A lone cysteine sits among the leucines, valines and isoleucines of a long helical surface on this target, a bacteriocin from Clostridiaceae. The binder was a 94-residue minibinder that laid two helices against it. All structures and binding outcomes described here came from computation, not measurement.

Target sequence: MEQTLIEVFKSQGPWALLFVFLLIYILKMNEKREERLIGSSERREGEYQQIINKLSDNVLYELNSVRTCQKDMQEDIREIKTKVYR

Starting binder: GKKERYARQKNPKDAKIIFGDLVKELKIFMKDIKKNIKILEQFPGNKDAEEAIKKGKKGYKRAKKLLAKAKAGHELMTLLLKRQKKINAAADSQ

Predicted starting complex, target first:
């Protein structure tokens, strides 16, 4: 876990800071709710859902870019082979 | 189908599964990109192959960064589930 966070921090600077702050915020917010609002699950679920949706949408959007890259390379290979091996 | 996919996106348990699947998928994409680069290297001097290799190397770097994000997301969901379990245990003891 710590090694993974260090790798994100080193490779992405500002985004690593966002991940670190989000992690700290979530952990601290959950601790405070533990101390004050025992038994309420609906508010916790709403807060988690917002964070999960934002993080998931960001990753899924970037995944489409990676899928497109791989697909484009396969097409390039087919076109090159067609031109070379007619 | 759609209701289950929607529910998966909205809670930490389902999000953890999604991030785990993304980690696996990204590792496969990275392996496939390297394989494609090796194939393109069989056409030395071909300008189209050289350009495709350049784009592929950029895509590999982008995939590596995204893999790190997916791993971090998976660990974050694991921490959220652990804390939810701790909160539930505290509520039961009071």
């Amino acid at each position: 876990m710590e090694q993974t966070l260090i790798e994100v921090f080193k490779s992405q600077g500002p985004w690593a800071l966002l991940f670190v702050f989000l992690l700290i915020y979530i952990l601290k917010m959950n601790e405070k709710r533990e101390e004050r609002l025992i038994g309420s699950s609906e508010r916790r679920e709403g807060e988690y859902q917002q964070i999960i949706n934002k993080l998931s949408d960001n990753v899924l959007y970037e995944l489409n870019s990676v899928r497109t890259c791989q697909k484009d390379m396969q097409e390039d290979i087919r076109e090159i082979k067609t031109k070379v091996y007619r | 189908g759609k209701k289950e996919r929607y529910a998966r996106q909205k809670n930490p348990k389902d999000a953890k599964i999604i991030f785990g699947d993304l980690v696996k998928e990204l590792k496969i994409f990275m392996k496939d990109i390297k394989k494609n680069i090796k194939i393109l290297e069989q056409f030395p001097g071909n300008k189209d192959a050289e350009e495709a290799i350049k784009k592929g190397k950029k895509g590999y770097k982008r995939a590596k960064k995204l893999l790190a994000k997916a791993k971090a997301g998976h660990e974050l969901m694991t921490l959220l589930l652990k804390r939810q379990k701790k909160i539930n245990a505290a509520a039961d003891s009071q």

Each design was made from, and compared with, the incumbent, meaning the best binder up to that point. Mutations always refer to the binder.

## Design 1: Lys86Glu

Lys86Glu ranked far higher than the start and became the incumbent. The helix 2 lysine had only grazed target Glu34, and the glutamate had no steady partner. Elsewhere, binder Lys10 traded target Gln49 for a backbone hydrogen bond to Asn53 and a salt bridge with Asp57, while binder Ile18 reached target Leu60. Nothing at position 86 itself explained so large a gain.

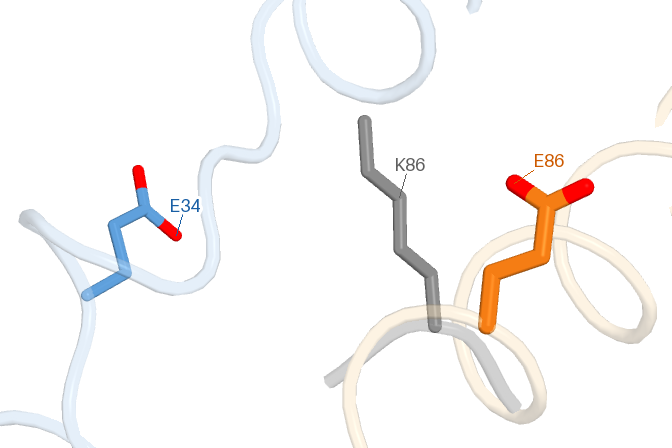
Lys86Glu beside target Glu34, with the old side chain gray, the new one orange and the target blue. Here and below, any dashes link polar atoms that lie close in one sampled model; only those that persist from model to model count as bonds in the text.

## Design 2: Gly59Leu

Gly59Leu was computed to be strongly unfavorable and was dropped. The helix 2 glycine had scarcely reached target Cys69, whereas leucine packed against Val66, Cys69 and Gln70. However, binder Ile18, Ile33 and Ile39 lost target Leu60, Met73 and Ile77, respectively. Added bulk on one helix may have eased the other off the target.

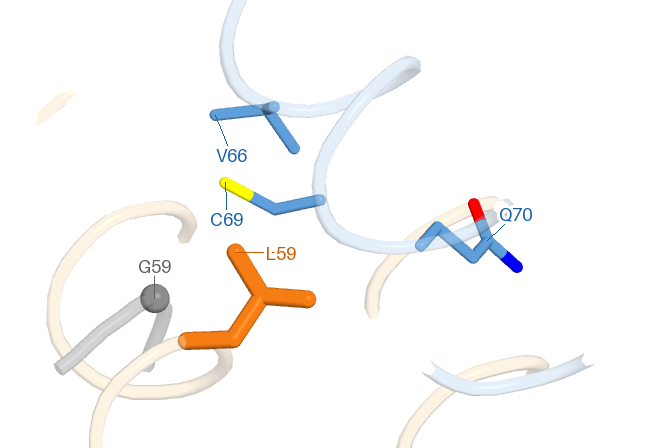
Gly59Leu with target Val66, Cys69 and Gln70.

## Design 3: Ile18Gln + Glu25Asp + Asn36Gly + Lys69Val

Ile18Gln + Glu25Asp + Asn36Gly + Lys69Val was predicted to bind far more weakly, so the incumbent stayed. The pose shifted, position 18 lost target Leu60, and glycine at 36 hardly reached target Met73 and Ile77. The shorter aspartate lost the salt bridge to target Arg67, and valine gave up the one to target Glu62. Any of these losses could have mattered.

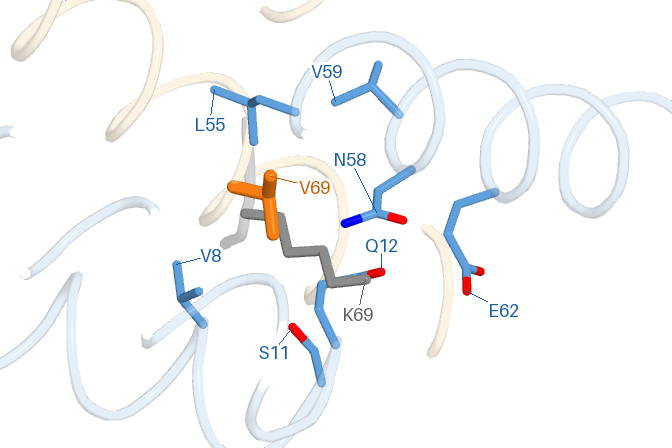
Lys69Val with target residues including Gln12, Asn58, Val59 and Glu62.

## Design 4: Pro12Phe + Leu22Thr + Ile33Thr + Ala68Lys

Pro12Phe + Leu22Thr + Ile33Thr + Ala68Lys ranked about level and was not kept. Binder positions 12 and 33 still met target Ile52 and Met73, and 68 remained marginal. Binder Thr22 held target Val59 and Leu63 but lost Leu60. A salt bridge from binder Arg8 to target Glu45 appeared as the one to target Asp57 vanished, perhaps an even trade.

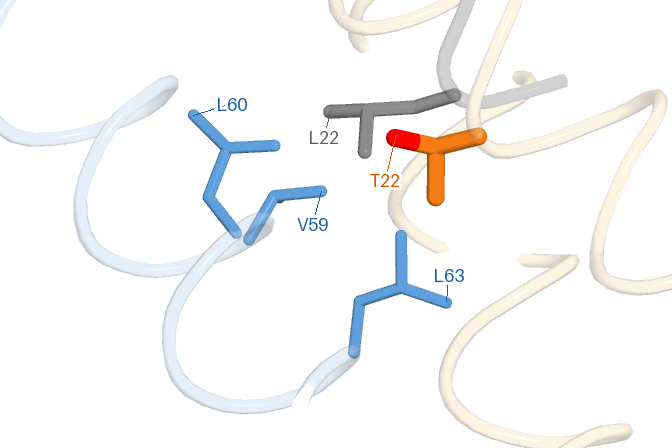
Leu22Thr with target Val59, Leu60 and Leu63.

## Design 5: Lys10Ser + Arg62Thr + Leu66Tyr + Glu75Leu

The calculation disfavored Lys10Ser + Arg62Thr + Leu66Tyr + Glu75Leu, and the incumbent stood. Serine could not replace the salt bridge to target Asp57, and threonine lost the hydrogen bond to target Ser65. Tyrosine kept target Val59 and Glu62 but not Leu63, while position 75 left target Met1. Shortening two long polar side chains plausibly contributed.

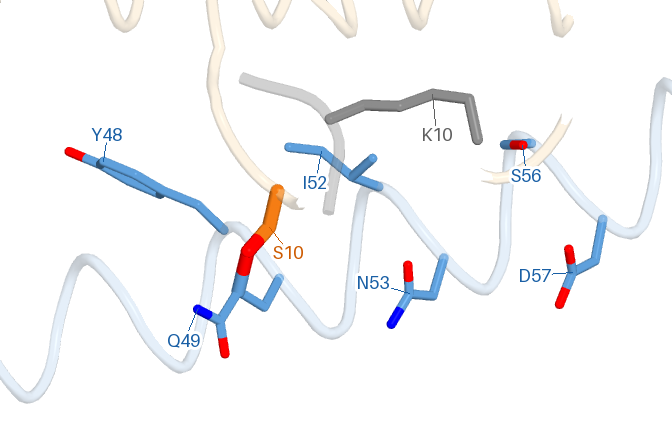
Lys10Ser with target residues including Gln49, Asn53 and Asp57.

## Design 6: Pro12Phe + Ile18Phe + Phe29Ile + Gly59Leu

Pro12Phe + Ile18Phe + Phe29Ile + Gly59Leu was predicted to bind more tightly, and all four were carried forward. In a shifted pose, binder Phe12 stayed on target Ile52, and binder Phe18 covered target Ser56 as well as Leu60. Binder Ile29 released target Val66, while binder Leu59 settled against target Val66, Cys69 and Gln70.

Gly59Leu alone had ranked far lower, so its surroundings mattered. Positions 29 and 59 faced the same patch from different helices, and shrinking one may have made room for the other, although no design isolated that pair.

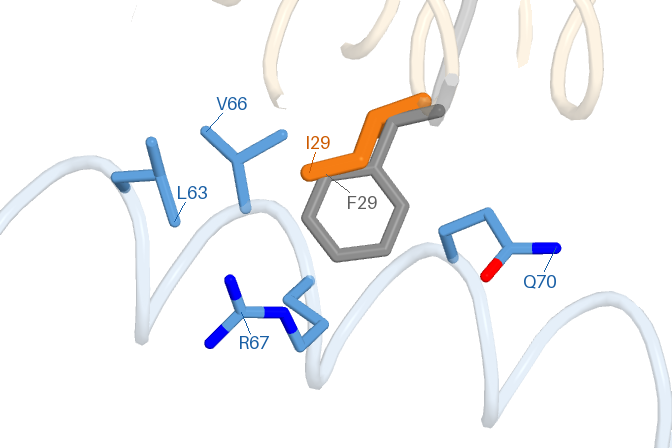
Phe29Ile with target Leu63, Val66, Arg67 and Gln70.

## Design 7: Leu40Glu

Leu40Glu ranked far lower and was discarded. Both side chains lay against target Ile77 from helix 1, so the contact survived while its chemistry changed. The likely cost was stripping water from a carboxylate beside a hydrocarbon side chain that offered no compensating charge or hydrogen bond.

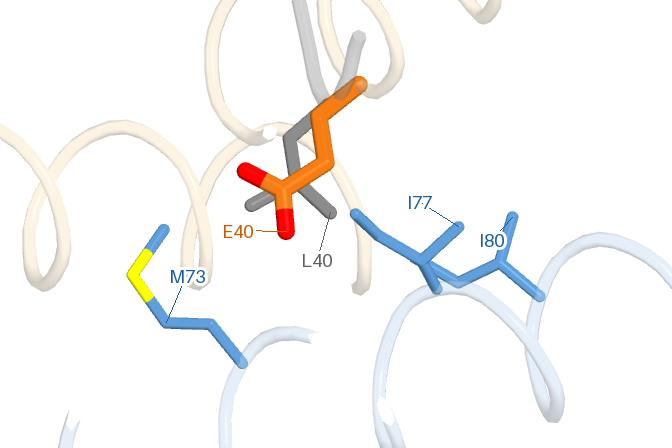
Leu40Glu with target Met73, Ile77 and Ile80.

## Design 8: Leu22Thr

On its own, Leu22Thr was favored by the calculation and joined the incumbent. The smaller helix 1 residue kept target Leu63 and released Val59, which binder Phe18 picked up. Binder Ile29 moved from target Leu63 and Arg67 to Val66, and binder Arg8 switched from target Glu34 to Glu42. Threonine may have given Phe18 room to settle. In design 4, where the same mutation was part of a neutral set, that ring was absent.

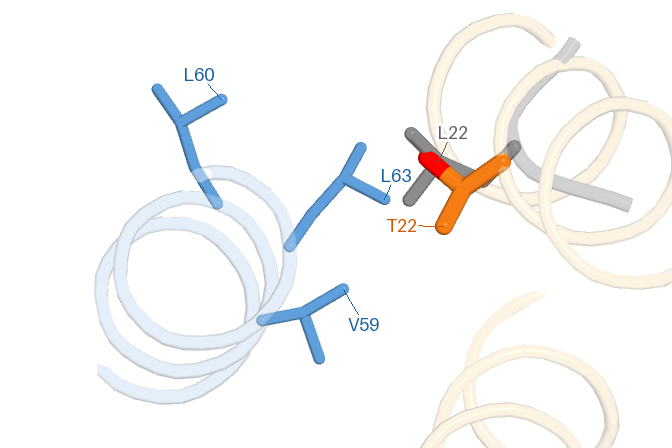
Leu22Thr beside target Val59, Leu60 and Leu63.

## Design 9: Asp32Ser + Leu40Tyr + Arg62Ser + Met77Phe

Asp32Ser + Leu40Tyr + Arg62Ser + Met77Phe was computed to be unfavorable and was set aside. Binder Ser32 hydrogen-bonded to target Gln70, and binder Tyr40 to the backbone of target Met73, while binder Phe77 stayed on target Ile52. But the pose shifted, position 62 lost target Ser65, and binder Asn36 and Leu80 lost target Met73 and Ile52. The new hydrogen bonds apparently did not make up the difference.

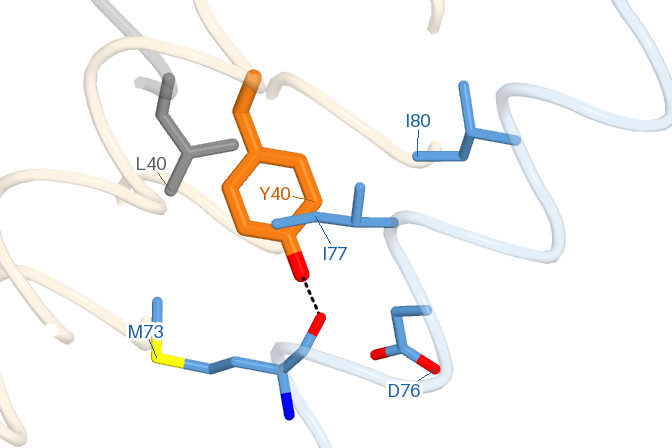
Leu40Tyr with target Met73, Asp76, Ile77 and Ile80.

## Design 10: Phe18Val + Asn36Phe + Phe43Leu + Ala63Trp

Much weaker binding was predicted for Phe18Val + Asn36Phe + Phe43Leu + Ala63Trp, which was not kept. Valine lost target Val59, and leucine in the binder's loop held target Val84 but not Ile80 or Tyr85. The larger residues at 36 and 63 added target Gln74 and Cys69, yet the pose moved and binder Leu59 lost target Val66. Both lost aromatic coverage and crowding were plausible causes.

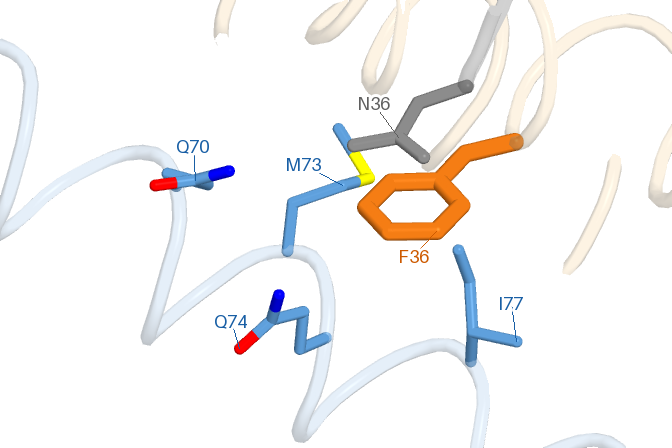
Asn36Phe with target Gln70, Met73, Gln74 and Ile77.

## Design 11: Glu86Lys

The reversal Glu86Lys was computed to be roughly neutral, so glutamate stayed. Lysine lost a salt bridge with target Arg36 but also removed a like-charge approach to target Glu31, and these may have cancelled. The large effect in design 1 evidently depended on the earlier sequence or pose.

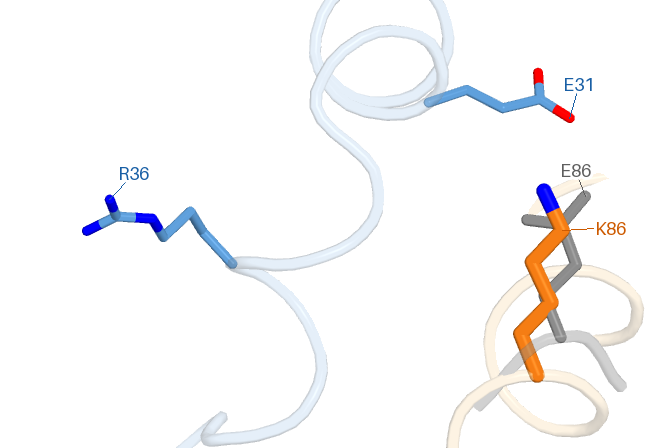
Glu86Lys with target Glu31 and Arg36.

## Design 12: Lys27Ser

Lys27Ser left the ranking essentially unchanged and was not adopted. Neither side chain at this helix 1 position held on to the target, which fitted the result.

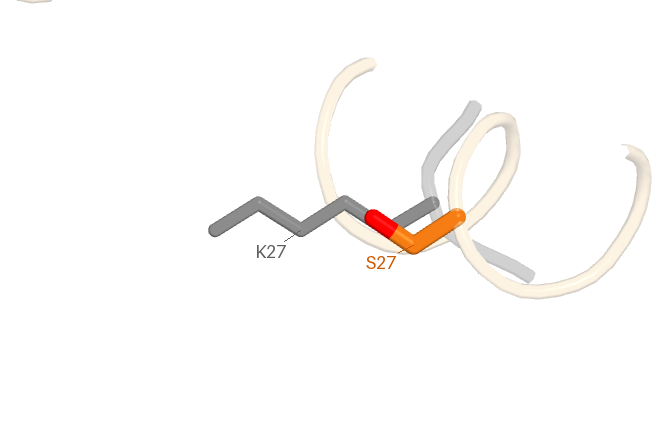
Lys27Ser, with no target residue near enough to draw.

## Design 13: Leu76Met

With Leu76Met, predicted binding was about the same, and the incumbent remained. The helix 2 leucine had rested on target Leu23 and Ile24, whereas methionine only brushed target Leu55. That packing seemed to contribute little.

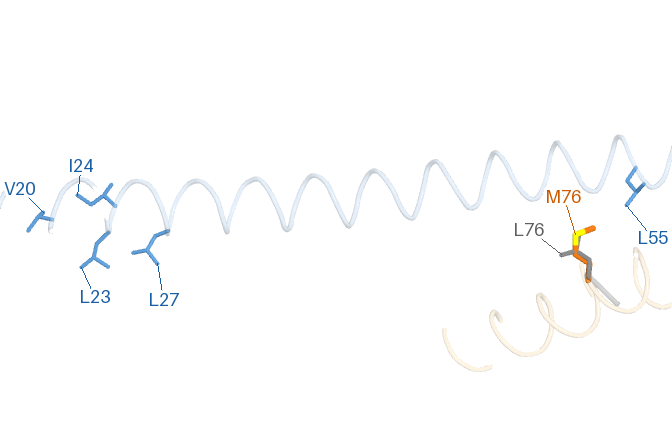
Leu76Met with target residues including Leu23, Ile24 and Leu55.

## Design 14: Arg62Lys

The calculation had no clear preference about Arg62Lys, so arginine was retained. Lysine preserved the hydrogen bond to target Ser65 and added contact with Val66. One long, positively charged donor could apparently stand in for another.

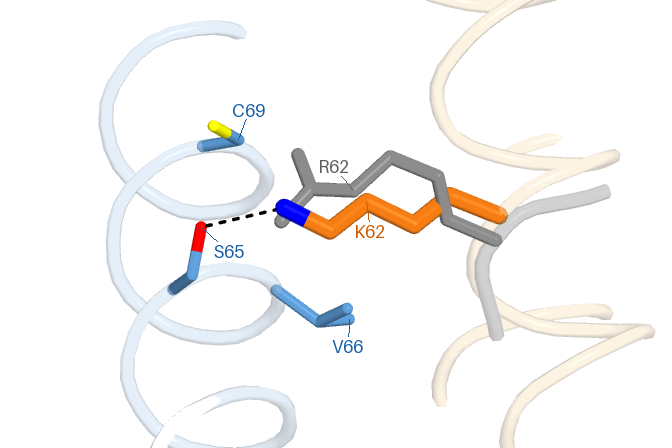
Arg62Lys with target Ser65, Val66 and Cys69.

## Design 15: Thr22Met + Leu40Tyr + Phe43Asn + Arg83Met

Thr22Met + Leu40Tyr + Phe43Asn + Arg83Met ranked far below the incumbent and was dropped. Binder Phe43 had covered target Ile80, Val84 and Tyr85, but asparagine just skimmed Val84. Position 83 lost its salt bridge with target Glu45. In the shifted pose, binder Met22 took target Val59 back from binder Phe18, and the tyrosine again bonded to the backbone of target Met73. The loop's lost packing was a likely contributor, though it was not tested alone.

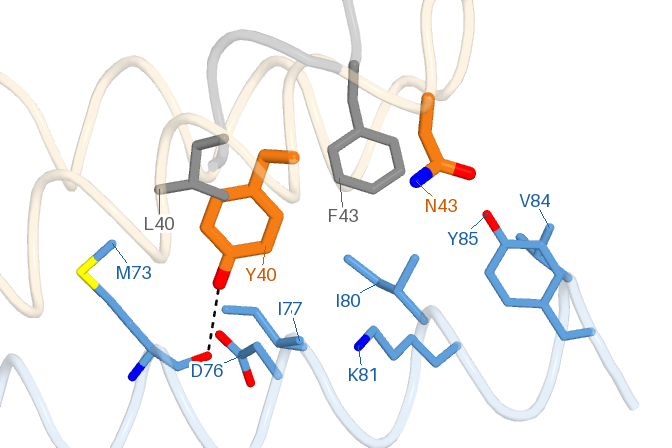
Leu40Tyr + Phe43Asn with target residues including Met73, Ile77, Ile80, Val84 and Tyr85.

## Design 16: Gly73Leu

Gly73Leu ranked alongside the incumbent without replacing it. Glycine had been at the fringe of target Leu55, and leucine made only glancing contact with that residue and target Val59. Contacts elsewhere were reshuffled, but the larger helix 2 side chain found no snug fit.

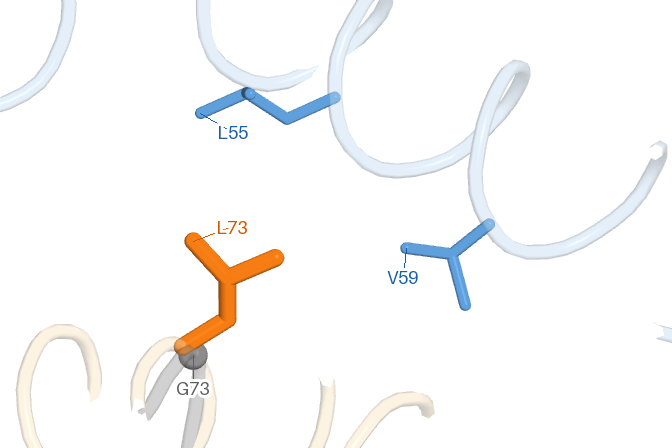
Gly73Leu near target Leu55 and Val59, with the old binder laid onto the new pose.

## Design 17: Ile33Val + Phe43Asp + Leu66Lys + Glu75Asn

Ile33Val + Phe43Asp + Leu66Lys + Glu75Asn was heavily disfavored by the calculation and was discarded. The binder could not be placed reliably, so only the old contacts offered clues. Binder Phe43 had covered target Ile80, Val84 and Tyr85, and binder Leu66 had lain against target Val59, Glu62 and Leu63. Putting charges on both largely nonpolar patches probably cost more than the milder changes at 33 and 75.

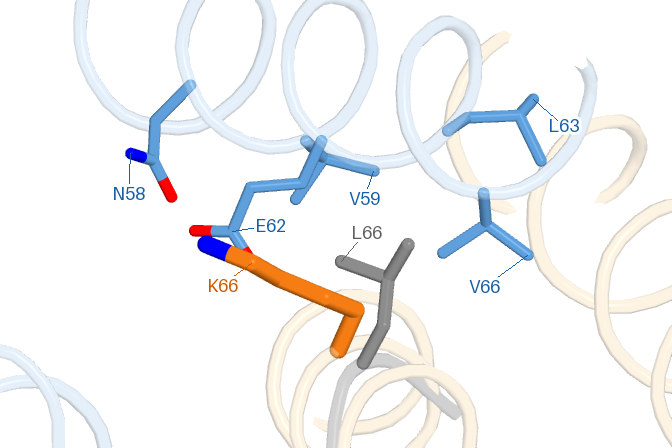
Leu66Lys laid onto the earlier design's pose, with target residues including Val59, Glu62 and Leu63.

## Design 18: Lys24Ile

Lys24Ile made no appreciable difference to predicted binding and was left out. Neither residue engaged the target steadily from helix 1, so the added hydrophobic surface had no evident partner there.

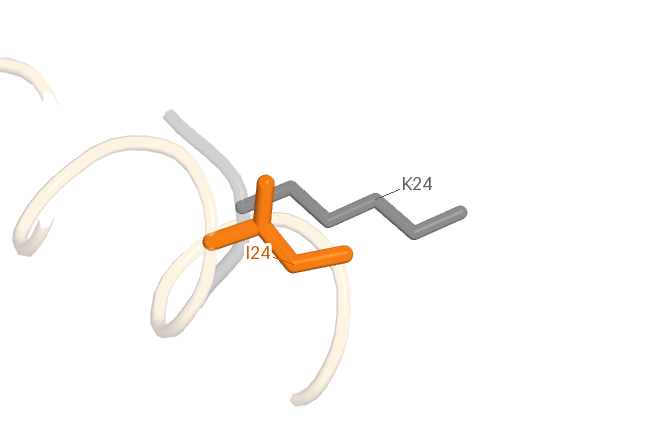
Lys24Ile, with no target residue close enough to show.

## What the predictions favored

The best binder overall was design 8, carrying Pro12Phe + Ile18Phe + Leu22Thr + Phe29Ile + Gly59Leu + Lys86Glu. It ranked far higher than the start, and its interface was predicted with confidence.

Final binder: GKKERYARQKNFKDAKIFFGDTVKELKIIMKDIKKNIKILEQFPGNKDAEEAIKKGKKLYKRAKKLLAKAKAGHELMTLLLKRQKEINAAADSQ

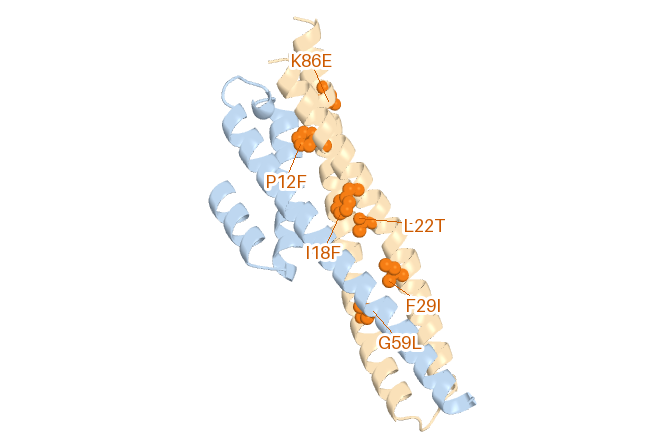
The final complex, with the target pale blue, the binder pale orange and side chains that differ from the start as orange spheres.

The predictions favored a nonpolar stripe following the target from Ile52 to Tyr85. In the middle, binder Phe18, Phe19, Leu26 and Leu66 covered the surface around target Val59 and Leu63. Size appeared to matter between neighbors: threonine outranked leucine at binder position 22 with Phe18 present, and binder Leu59, against target Cys69, was favored only in a set that included the smaller Ile29. Farther along, the preferred binder kept Leu40 on target Ile77 and an aromatic ring at 43 on target Ile80, Val84 and Tyr85. Every design replacing that ring ranked far lower, though each carried other mutations too.

Along the edges, the favored binder had polar side chains with enough reach: Glu25 for target Arg67, Lys69 for target Glu62, Arg83 for target Glu45, and arginine or lysine at 62 for target Ser65. Support for these came mostly from combined mutations. The substitutions tried at binder positions 24, 27, 73 and 76 mattered little.

The calculations argued against an acid at binder position 40 and, less directly, against charges at 43 and 66, shortening the polar edge residues, and adding bulk near the target's cysteine without making room for it.